Scientist: A tryptophan on a helix stands out among the arginines at this site on the AlpA family phage regulatory protein.

The target sequence is: MAASNDDARPQGGAHLPQTGFIRLTSILAPRGPIPVARSTWWAGVAAGRYPKPVRLGPRITAWRVEDIRALIEKGAG

The starting antibody Fv is: VH: QVQLKESGPDLVQPSQTLSLTCTVSGFSVTSRAVHWVRQPPGKGLEWVGTLTESGETGYNSALKSRLSISRDTSKNQVFLKLSSLETEDTAMYYCTREILYGGEESGFGYWGQGTSVTVSS VL: DIQMTQTTSSLSASLGDRVTFSCRASQDIEDDLNWYQQKPDGTVKLLIFYADELHSGVPSRFSGSGSGTDYSLTIANLEQEDFATYFCQQGLKTPFTFGSGTKLEIK

The predicted pose of the binder on its target:
């Protein structure tokens, strides 16, 4: 029997998908796990601090979940 | 400077095909998508369709069966063709381009002056 | 298709007033909400993008707010040039739909 884990804890919508691609609104707080402003994010992308996006189609700019997960892991330590 | 300008006939008859041209300067039609938006008299704005930088099209489903958007990259022009015209197609027609904020397209920040089209027998 | 609803067709206000325009989407649009001003001559200007980002050259008395399905545009300290029609529009997915507009009139 798996240990009880209250994954229903509210707030944050901060969970990344297991795999695939993720849009910026789901990367940044409050919907995602990275607590920076949209302008800070784009400055970081330009400077190479944050991963470059992938263009999935017209008007579809996204990031590989693996790149976002790697970013989080580097910041944790 | 980004500029878009619409041109075409101001009066057309029902059942004919409308042909409009958007002449673009300040960017290449191969670098950014161009959109068509229309506004019937006294009514709101309606997105008509898009030609992407790669030449792919997206059409409003209400118009899709009668609509064709294409381009001439050497002249930096985008074309709208709307066939089987009805009086309800009377509108001001605009071509537009989105702003780019970082690496994302955003609102329609660049508009042509619009061209008035009347469909009347 | 995502429906954009502006239930108020007109508002009356005086110079110096603060007014708020409302816009609702039929589904979550992930903050991809734009606001436009249209003058009587047909000129259209982008005011706000991504719900709350002020477009270049737009006066700071304009602001946007909201998330999910509910969005607002606020104009503080109304000036003569602000009497116009205001449209919201979602940019998340095609067709990129507009609200029906709210006309701001002098009281």
């Amino acid at each position: 029997m798996a240990a009880s884990n209250d994954d229903a804890r509210p707030q944050g919508g901060a969970h990344l998908p297991q795999t695939g691609f993720i849009r910026l609104t789901s990367i940044l707080a409050p919907r995602g796990p990275i607590p920076v402003a949209r302008s800070t994010w784009w400055a970081g992308v330009a400077a190479g601090r944050y991963p470059k996006p992938v263009r999935l189609g017209p008007r579809i700019t996204a990031w590989r979940v693996e790149d976002i997960r790697a970013l989080i892991e580097k910041g944790a330590g | 400077q980004v500029q878009l300008k619409e041109s075409g006939p101001d009066l057309v008859q029902p059942s004919q095909t409308l042909s409009l041209t958007c002449t673009v300067s300040g960017f290449s039609v191969t670098s950014r998508a161009v959109h068509w938006v229309r506004q019937p008299p006294g009514k709101g704005l309606e997105w008509v369709g898009t030609l992407t930088e790669s030449g792919e099209t997206g059409y409003n489903s209400a118009l899709k069966s009668r609509l064709s958007i294409s381009r001439d990259t050497s002249k930096n022009q985008v074309f709208l063709k709307l066939s089987s015209l009805e009086t309800e197609d009377t509108a001001m027609y605009y071509c537009t381009r989105e702003i780019l904020y970082g690496g994302e397209e955003s609102g329609f920040g660049y508009w042509g002056q619009g061209t008035s089209v009347t469909v009347s027998s | 298709d995502i429906q954009m609803t502006q239930t108020t067709s007109s508002l009356s206000a005086s110079l110096g007033d603060r007014v708020t325009f409302s816009c609702r989407a039929s589904q979550d649009i992930e903050d991809d909400l734009n606001w436009y001003q249209q003058k009587p001559d047909g000129t259209v200007k982008l005011l706000i993008f991504y719900a709350d980002e002020l477009h270049s050259g737009v006066p700071s008395r304009f602001s946007g707010s909201g998330s999910g399905t509910d969005y607002s545009l606020t104009i503080a300290n109304l000036e003569q040039e602000d009497f116009a029609t205001y449209f919201c529009q979602q940019g998340l997915k095609t067709p990129f739909t507009f609200g029906s507009g709210t006309k701001l009139e002098i009281k």

Colleague: Every structure and outcome here is computed, so even plausible effects on binding remain unmeasured. H: and L: mark the antibody's heavy and light chains, each numbered sequentially, and residues without a prefix belong to the target.

Scientist: What happens with H:Tyr101Ile and H:Glu105Tyr, both in CDR-H3?

Colleague: That variant comes out far behind the starting design in the prediction. H:Tyr101 originally rests against Arg38, while H:Glu105 forms a salt bridge with Arg55 and touches Arg59. No reliable pose emerges, so it is only an inference that losing the ring or the charge hurts.

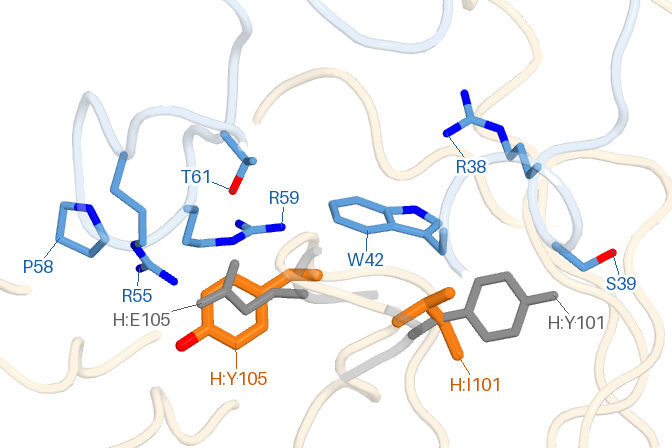
H:Tyr101Ile and H:Glu105Tyr near Arg38, Arg55 and Arg59, with old side chains gray, new ones orange and target residues blue. Each close-up shows one of several predicted models, with close polar atoms joined by dashes; the text counts only contacts that most of the models share.

Scientist: And H:Gly102Met in CDR-H3, with L:Asp28Tyr in CDR-L1?

Colleague: The prediction puts it far behind, with an uncertain pose. H:Gly102 only grazes Trp42, and L:Asp28 pairs with Arg31. Methionine may crowd the loop, and tyrosine cannot supply that salt bridge.

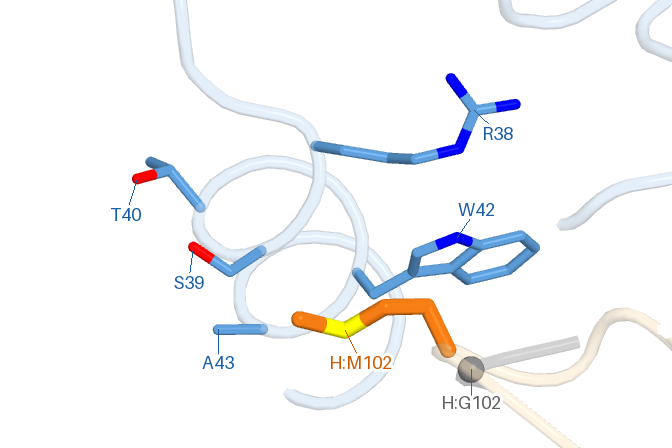
H:Gly102Met near Trp42, overlaid on the earlier design's pose.

Scientist: How about H:Tyr101Val with H:Glu104Asp?

Colleague: Far behind in the prediction. In the starting design, H:Glu104 nestles against Leu24, Trp42 and Thr61 and forms a salt bridge with Arg38. Aspartate keeps the charge but shortens the reach, while valine removes the neighboring ring. Without a dependable pose, either could be responsible.

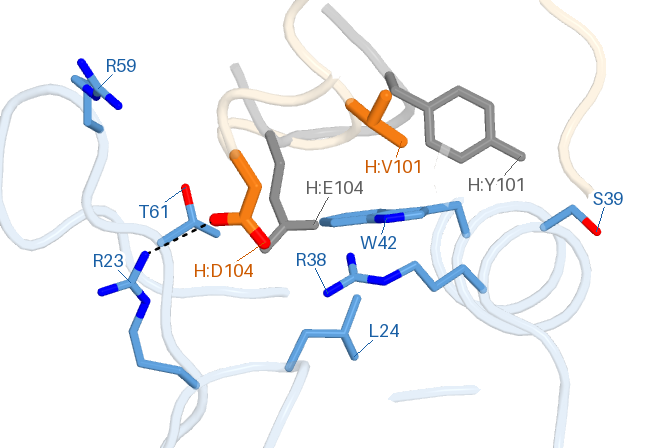
H:Tyr101Val and H:Glu104Asp near Leu24, Arg38, Trp42 and Thr61.

Scientist: What do H:Ser106Gly and H:Gly109Ala do, further along CDR-H3?

Colleague: They come out far behind in the prediction. Neither original residue steadily touches the target, and the variant has no clear placement, so contacts don't explain this. Moving a glycine might alter the loop's shape.

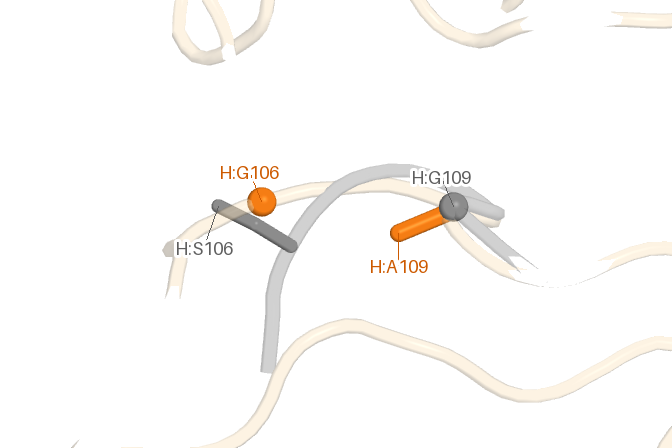
H:Ser106Gly and H:Gly109Ala overlaid on the earlier pose, with no target residue close enough to draw.

Scientist: Suppose we take H:Tyr101Trp and H:Gly103Lys?

Colleague: This pair lands far behind in the prediction, and its pose is unresolved. H:Gly103 normally makes a backbone hydrogen bond to Thr61. Lysine brings positive charge toward an arginine-rich surface, and tryptophan may fit Arg38 less well than tyrosine does.

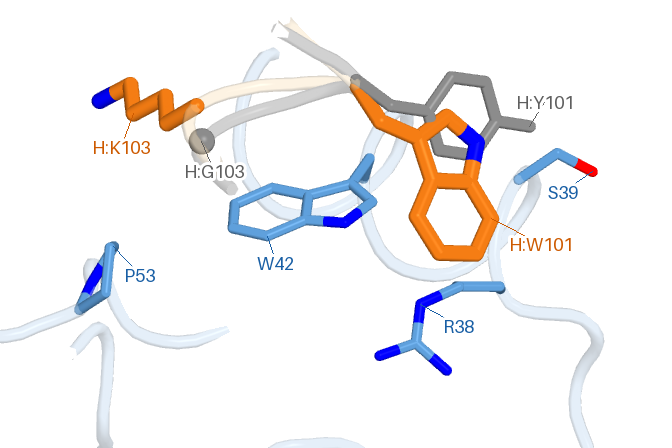
H:Tyr101Trp and H:Gly103Lys near Arg38 and Trp42, overlaid on the earlier pose.

Scientist: What about H:His35Ser in CDR-H1, with H:Ser106Asp?

Colleague: It comes out behind in the prediction. H:His35 just brushes Arg59, and H:Ser106 has no lasting target contact. The variant cannot be placed reliably, leaving the cause unclear, but adding an acid is not enough here.

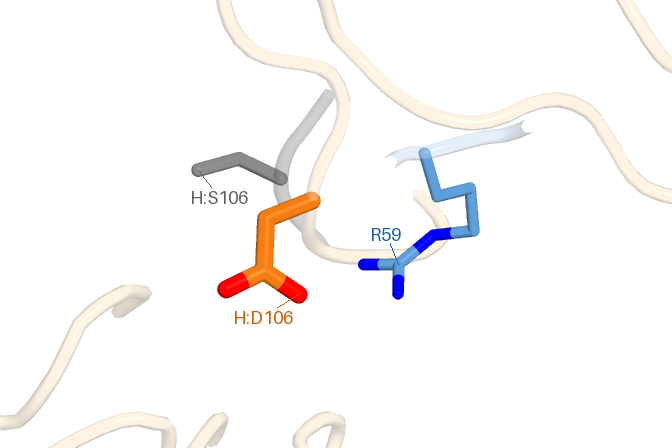
H:Ser106Asp near Arg59, overlaid on the earlier pose.

Scientist: And H:Glu56Asn in CDR-H2, with H:Tyr101Glu?

Colleague: The prediction places it behind. H:Glu56 only skims Pro58. Glutamate at H:101 could in principle pair with Arg38, but no trustworthy pose shows that. Arginine's flat end also stacks well on aromatic rings, which may favor tyrosine.

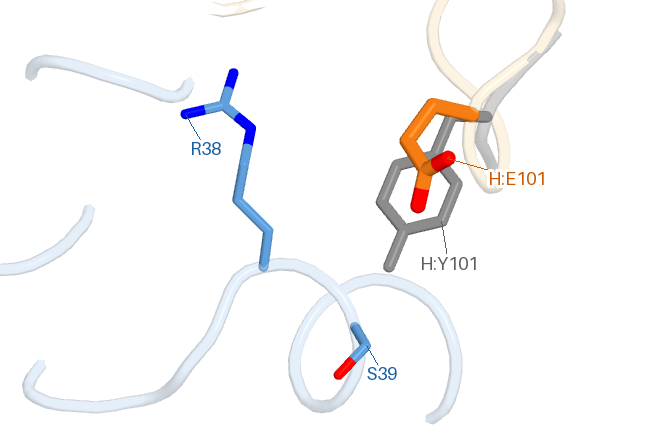
H:Tyr101Glu near Arg38 and Ser39.

Scientist: How does H:Tyr101Val fare with L:Gly91Asp in CDR-L3?

Colleague: It falls far behind in the prediction, with no settled pose. The ring against Arg38 is gone, and aspartate may disturb the backbone hydrogen bond from L:Gly91 to Arg59. Every H:Tyr101 replacement has a partner swap, so its own cost is unknown.

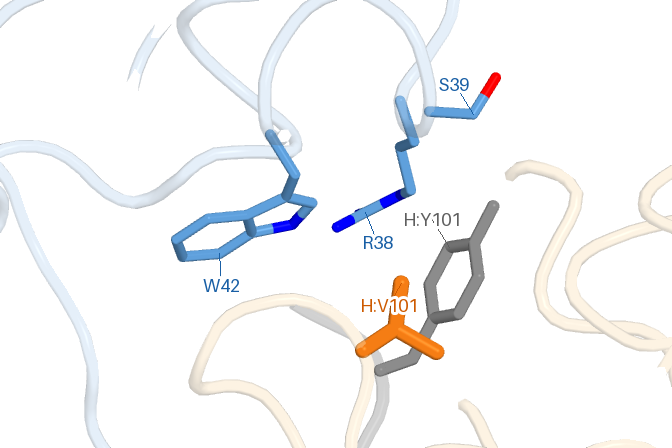
H:Tyr101Val near Arg38, Ser39 and Trp42.

Scientist: What of H:Glu105Gln, with L:Tyr50Gln in CDR-L2?

Colleague: Far behind the start, in the prediction. Glutamine keeps the size of H:Glu105 but lacks the charge that pairs with Arg55. At L:50, it removes the other ring lying against Arg38. Both are plausible costs, though the new pose is uncertain.

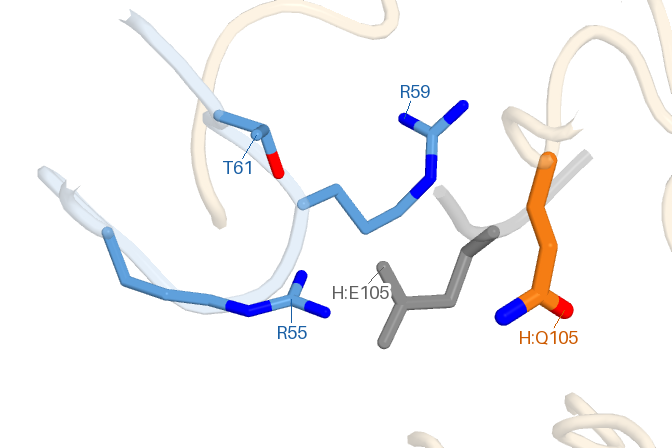
H:Glu105Gln near Arg55, Arg59 and Thr61.

Scientist: And H:Glu56Asp with H:Glu105Asp?

Colleague: That comes out behind in the prediction, and its placement is doubtful. Both charges remain, on side chains one carbon shorter. Since H:Glu56 hardly meets Pro58, the likelier explanation is that H:105 needs glutamate's length to reach Arg55.

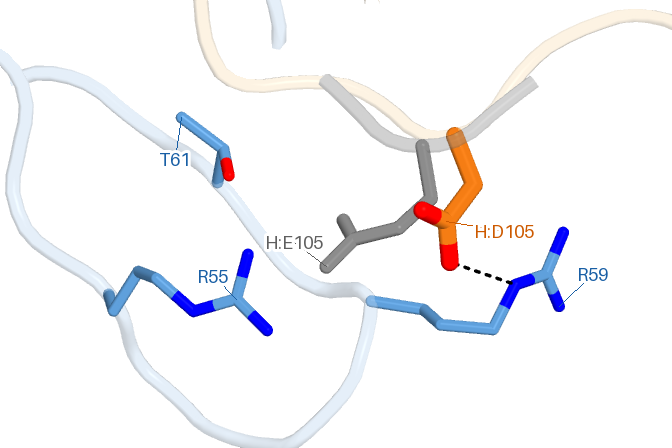
H:Glu105Asp near Arg55, Arg59 and Thr61.

Scientist: Where do H:Gly102Tyr and L:Asp32Val, in CDR-L1, leave things?

Colleague: Far behind in the prediction, without a credible pose. L:Asp32 has no consistent target contact to lose. Tyrosine, like methionine, adds bulk where glycine grazes Trp42, so space may be tight, although neither swap appears alone.

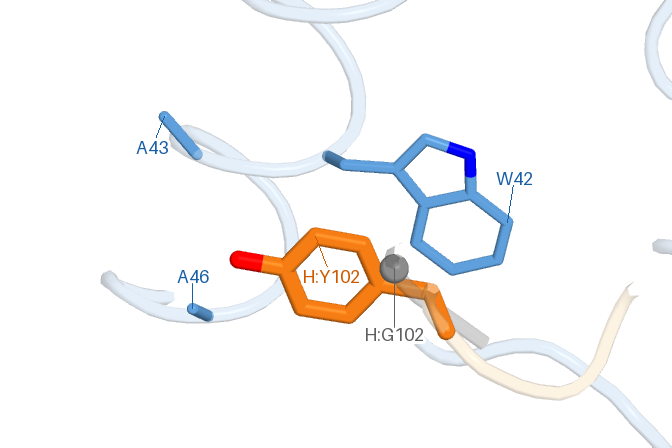
H:Gly102Tyr near Trp42, Ala43 and Ala46.

Scientist: What about H:Gly103Pro with H:Glu104His?

Colleague: The prediction leaves this variant far behind and its pose undetermined. Proline restricts the backbone and lacks an amide hydrogen, which could disrupt the bond to Thr61. Histidine gives up the negative charge that pairs with Arg38.

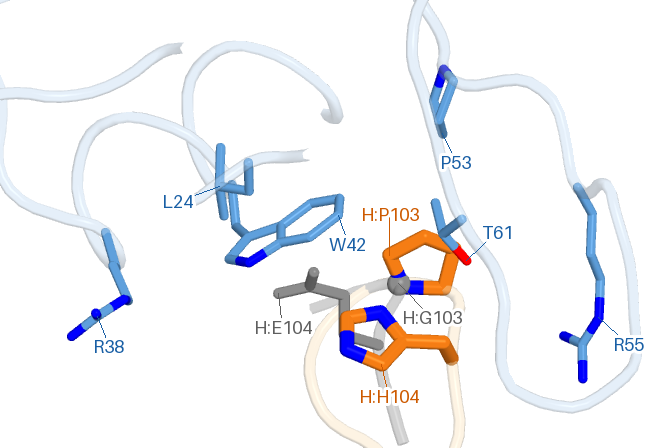
H:Gly103Pro and H:Glu104His near Arg38, Trp42 and Thr61.

Scientist: And H:Ser54Asp in CDR-H2, with L:Phe96Leu in CDR-L3?

Colleague: It comes out ahead in the prediction and becomes the best design so far, so both swaps carry forward. H:Asp54 rests on Pro58, where serine had no steady contact. L:Leu96 touches Arg59 more lightly than phenylalanine did, and L:Tyr50 gains a hydrogen bond to Arg38. The added contacts and negative charge may suit this basic surface, but neither swap can take sole credit.

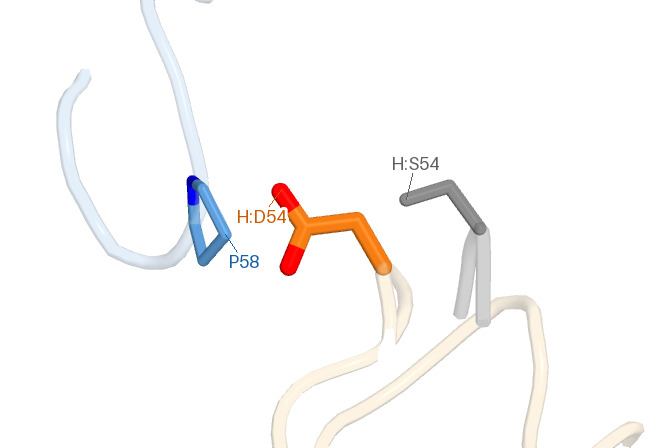
H:Ser54Asp beside Pro58.

Scientist: From there, what do H:Glu104Gly and L:Asp28Thr do?

Colleague: They come out far behind the best design so far in the prediction. The swaps remove the acids that pair with Arg38 and Arg31, and glycine also gives up the packing against Leu24, Trp42 and Thr61. Those losses probably matter, though no firm pose emerges.

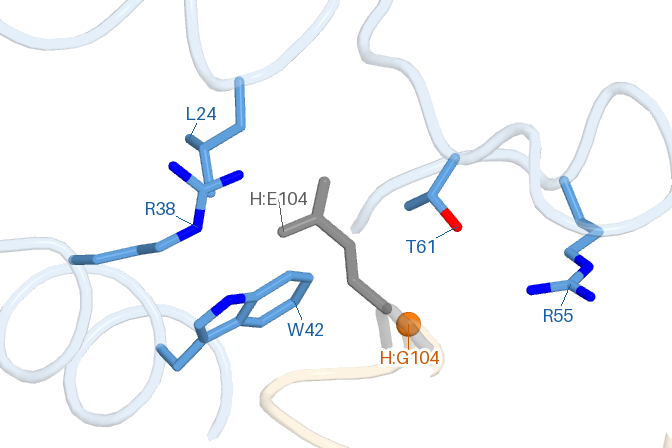
H:Glu104Gly near Leu24, Arg38, Trp42 and Thr61, overlaid on the earlier pose.

Scientist: How about L:Glu30Asp in CDR-L1, with L:Leu96Thr?

Colleague: The prediction has it behind. L:Asp30 keeps glutamate's contact with Thr25 and adds packing and a salt bridge with Arg31, while H:Tyr101 gains a backbone hydrogen bond to Trp42. However, L:Thr96 loses leucine's light touch on Arg59, and L:Gly91 loses its hydrogen bond to that arginine. Loosening the hold on Arg59 may outweigh the gains.

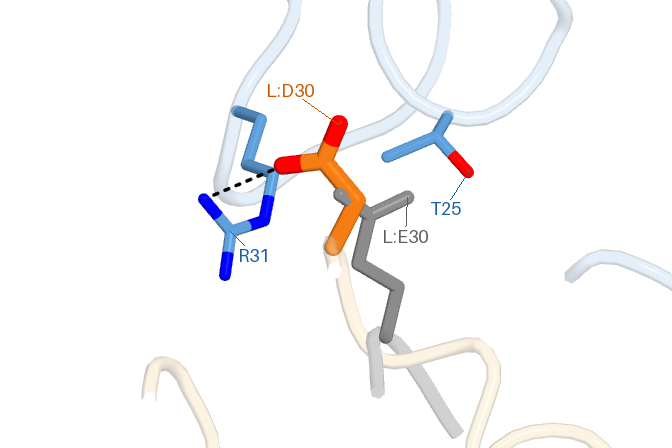
L:Glu30Asp near Thr25 and Arg31.

Scientist: And H:Glu53Asp with H:Asp54Val, in CDR-H2?

Colleague: This pair comes out behind in the prediction. H:Glu53 forms a salt bridge with Arg55 and lies against Pro58, but the shorter aspartate holds neither contact. H:Val54 only brushes Pro58, and L:Tyr50 loses its hydrogen bond to Arg38. Reach appears to matter alongside charge.

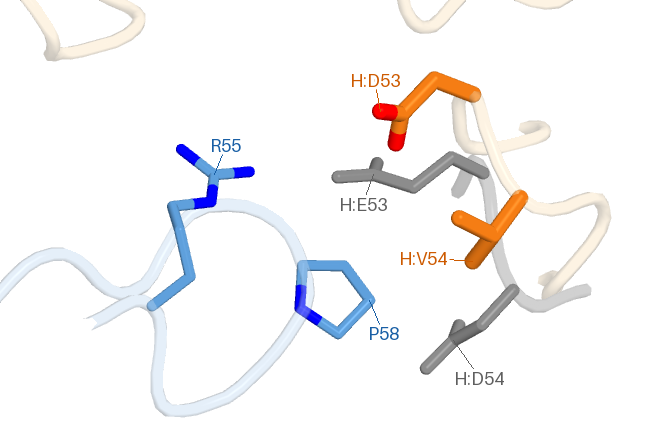
H:Glu53Asp and H:Asp54Val near Arg55 and Pro58.

Scientist: What happens with H:Leu100Phe and H:Gly103Tyr in CDR-H3?

Colleague: The variant comes out far ahead in the prediction, and both swaps are kept. H:Tyr103 preserves glycine's backbone hydrogen bond to Thr61 and adds packing against Trp42, Val45 and Pro53, a nonpolar patch that suits a ring. H:Phe100 grazes Arg55, where leucine had no regular contact. H:Tyr101 gains hydrogen bonds to the Ser39 backbone and, through its own backbone, to Trp42, while H:Glu104 loses touch with Leu24. Covering that patch is the likeliest benefit, though the swaps are not separated.

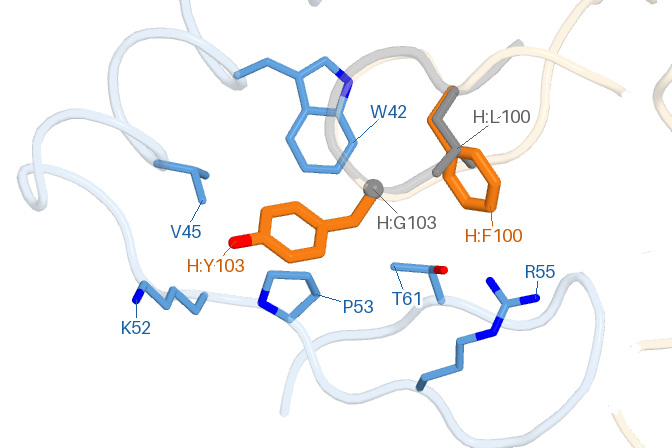
H:Leu100Phe and H:Gly103Tyr near Trp42, Val45, Pro53, Arg55 and Thr61.

Scientist: Which design is best overall?

Colleague: That one, carrying H:Ser54Asp, H:Leu100Phe, H:Gly103Tyr and L:Phe96Leu. It finishes far ahead of the start in the prediction, with a confidently modelled interface.

Its sequence is: VH: QVQLKESGPDLVQPSQTLSLTCTVSGFSVTSRAVHWVRQPPGKGLEWVGTLTEDGETGYNSALKSRLSISRDTSKNQVFLKLSSLETEDTAMYYCTREIFYGYEESGFGYWGQGTSVTVSS VL: DIQMTQTTSSLSASLGDRVTFSCRASQDIEDDLNWYQQKPDGTVKLLIFYADELHSGVPSRFSGSGSGTDYSLTIANLEQEDFATYFCQQGLKTPLTFGSGTKLEIK

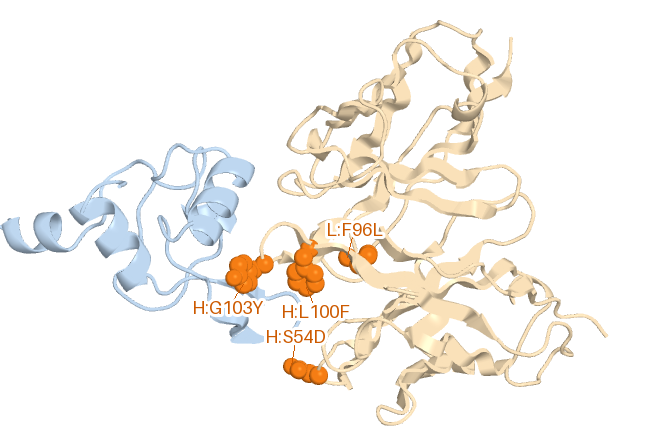
The final complex, with the target pale blue, the binder pale orange and the changed side chains as orange spheres.

Scientist: So what does this target want from a binder?

Colleague: The predictions favor acids that reach its arginines: H:Glu53 and H:Glu105 for Arg55, H:Glu104 for Arg38, H:Glu98 for Arg59 and L:Asp28 for Arg31. They also favor aromatic rings, with H:Tyr103 covering Trp42, Val45 and Pro53, and H:Tyr101 and L:Tyr50 against Arg38. H:Thr52 and H:Asp54 rest on Pro58, and L:Glu30 hydrogen bonds to Thr25. Arg59 also meets the backbone of L:Gly91 and the nonpolar side chain of L:Leu96, which packs against it in the final model.

The predictions argue against shortening or neutralizing the glutamates at H:53, H:104 and H:105, replacing H:Tyr101, adding bulk at H:102, or putting lysine or proline at H:103. Since all swaps come in pairs, each of those preferences is an inference.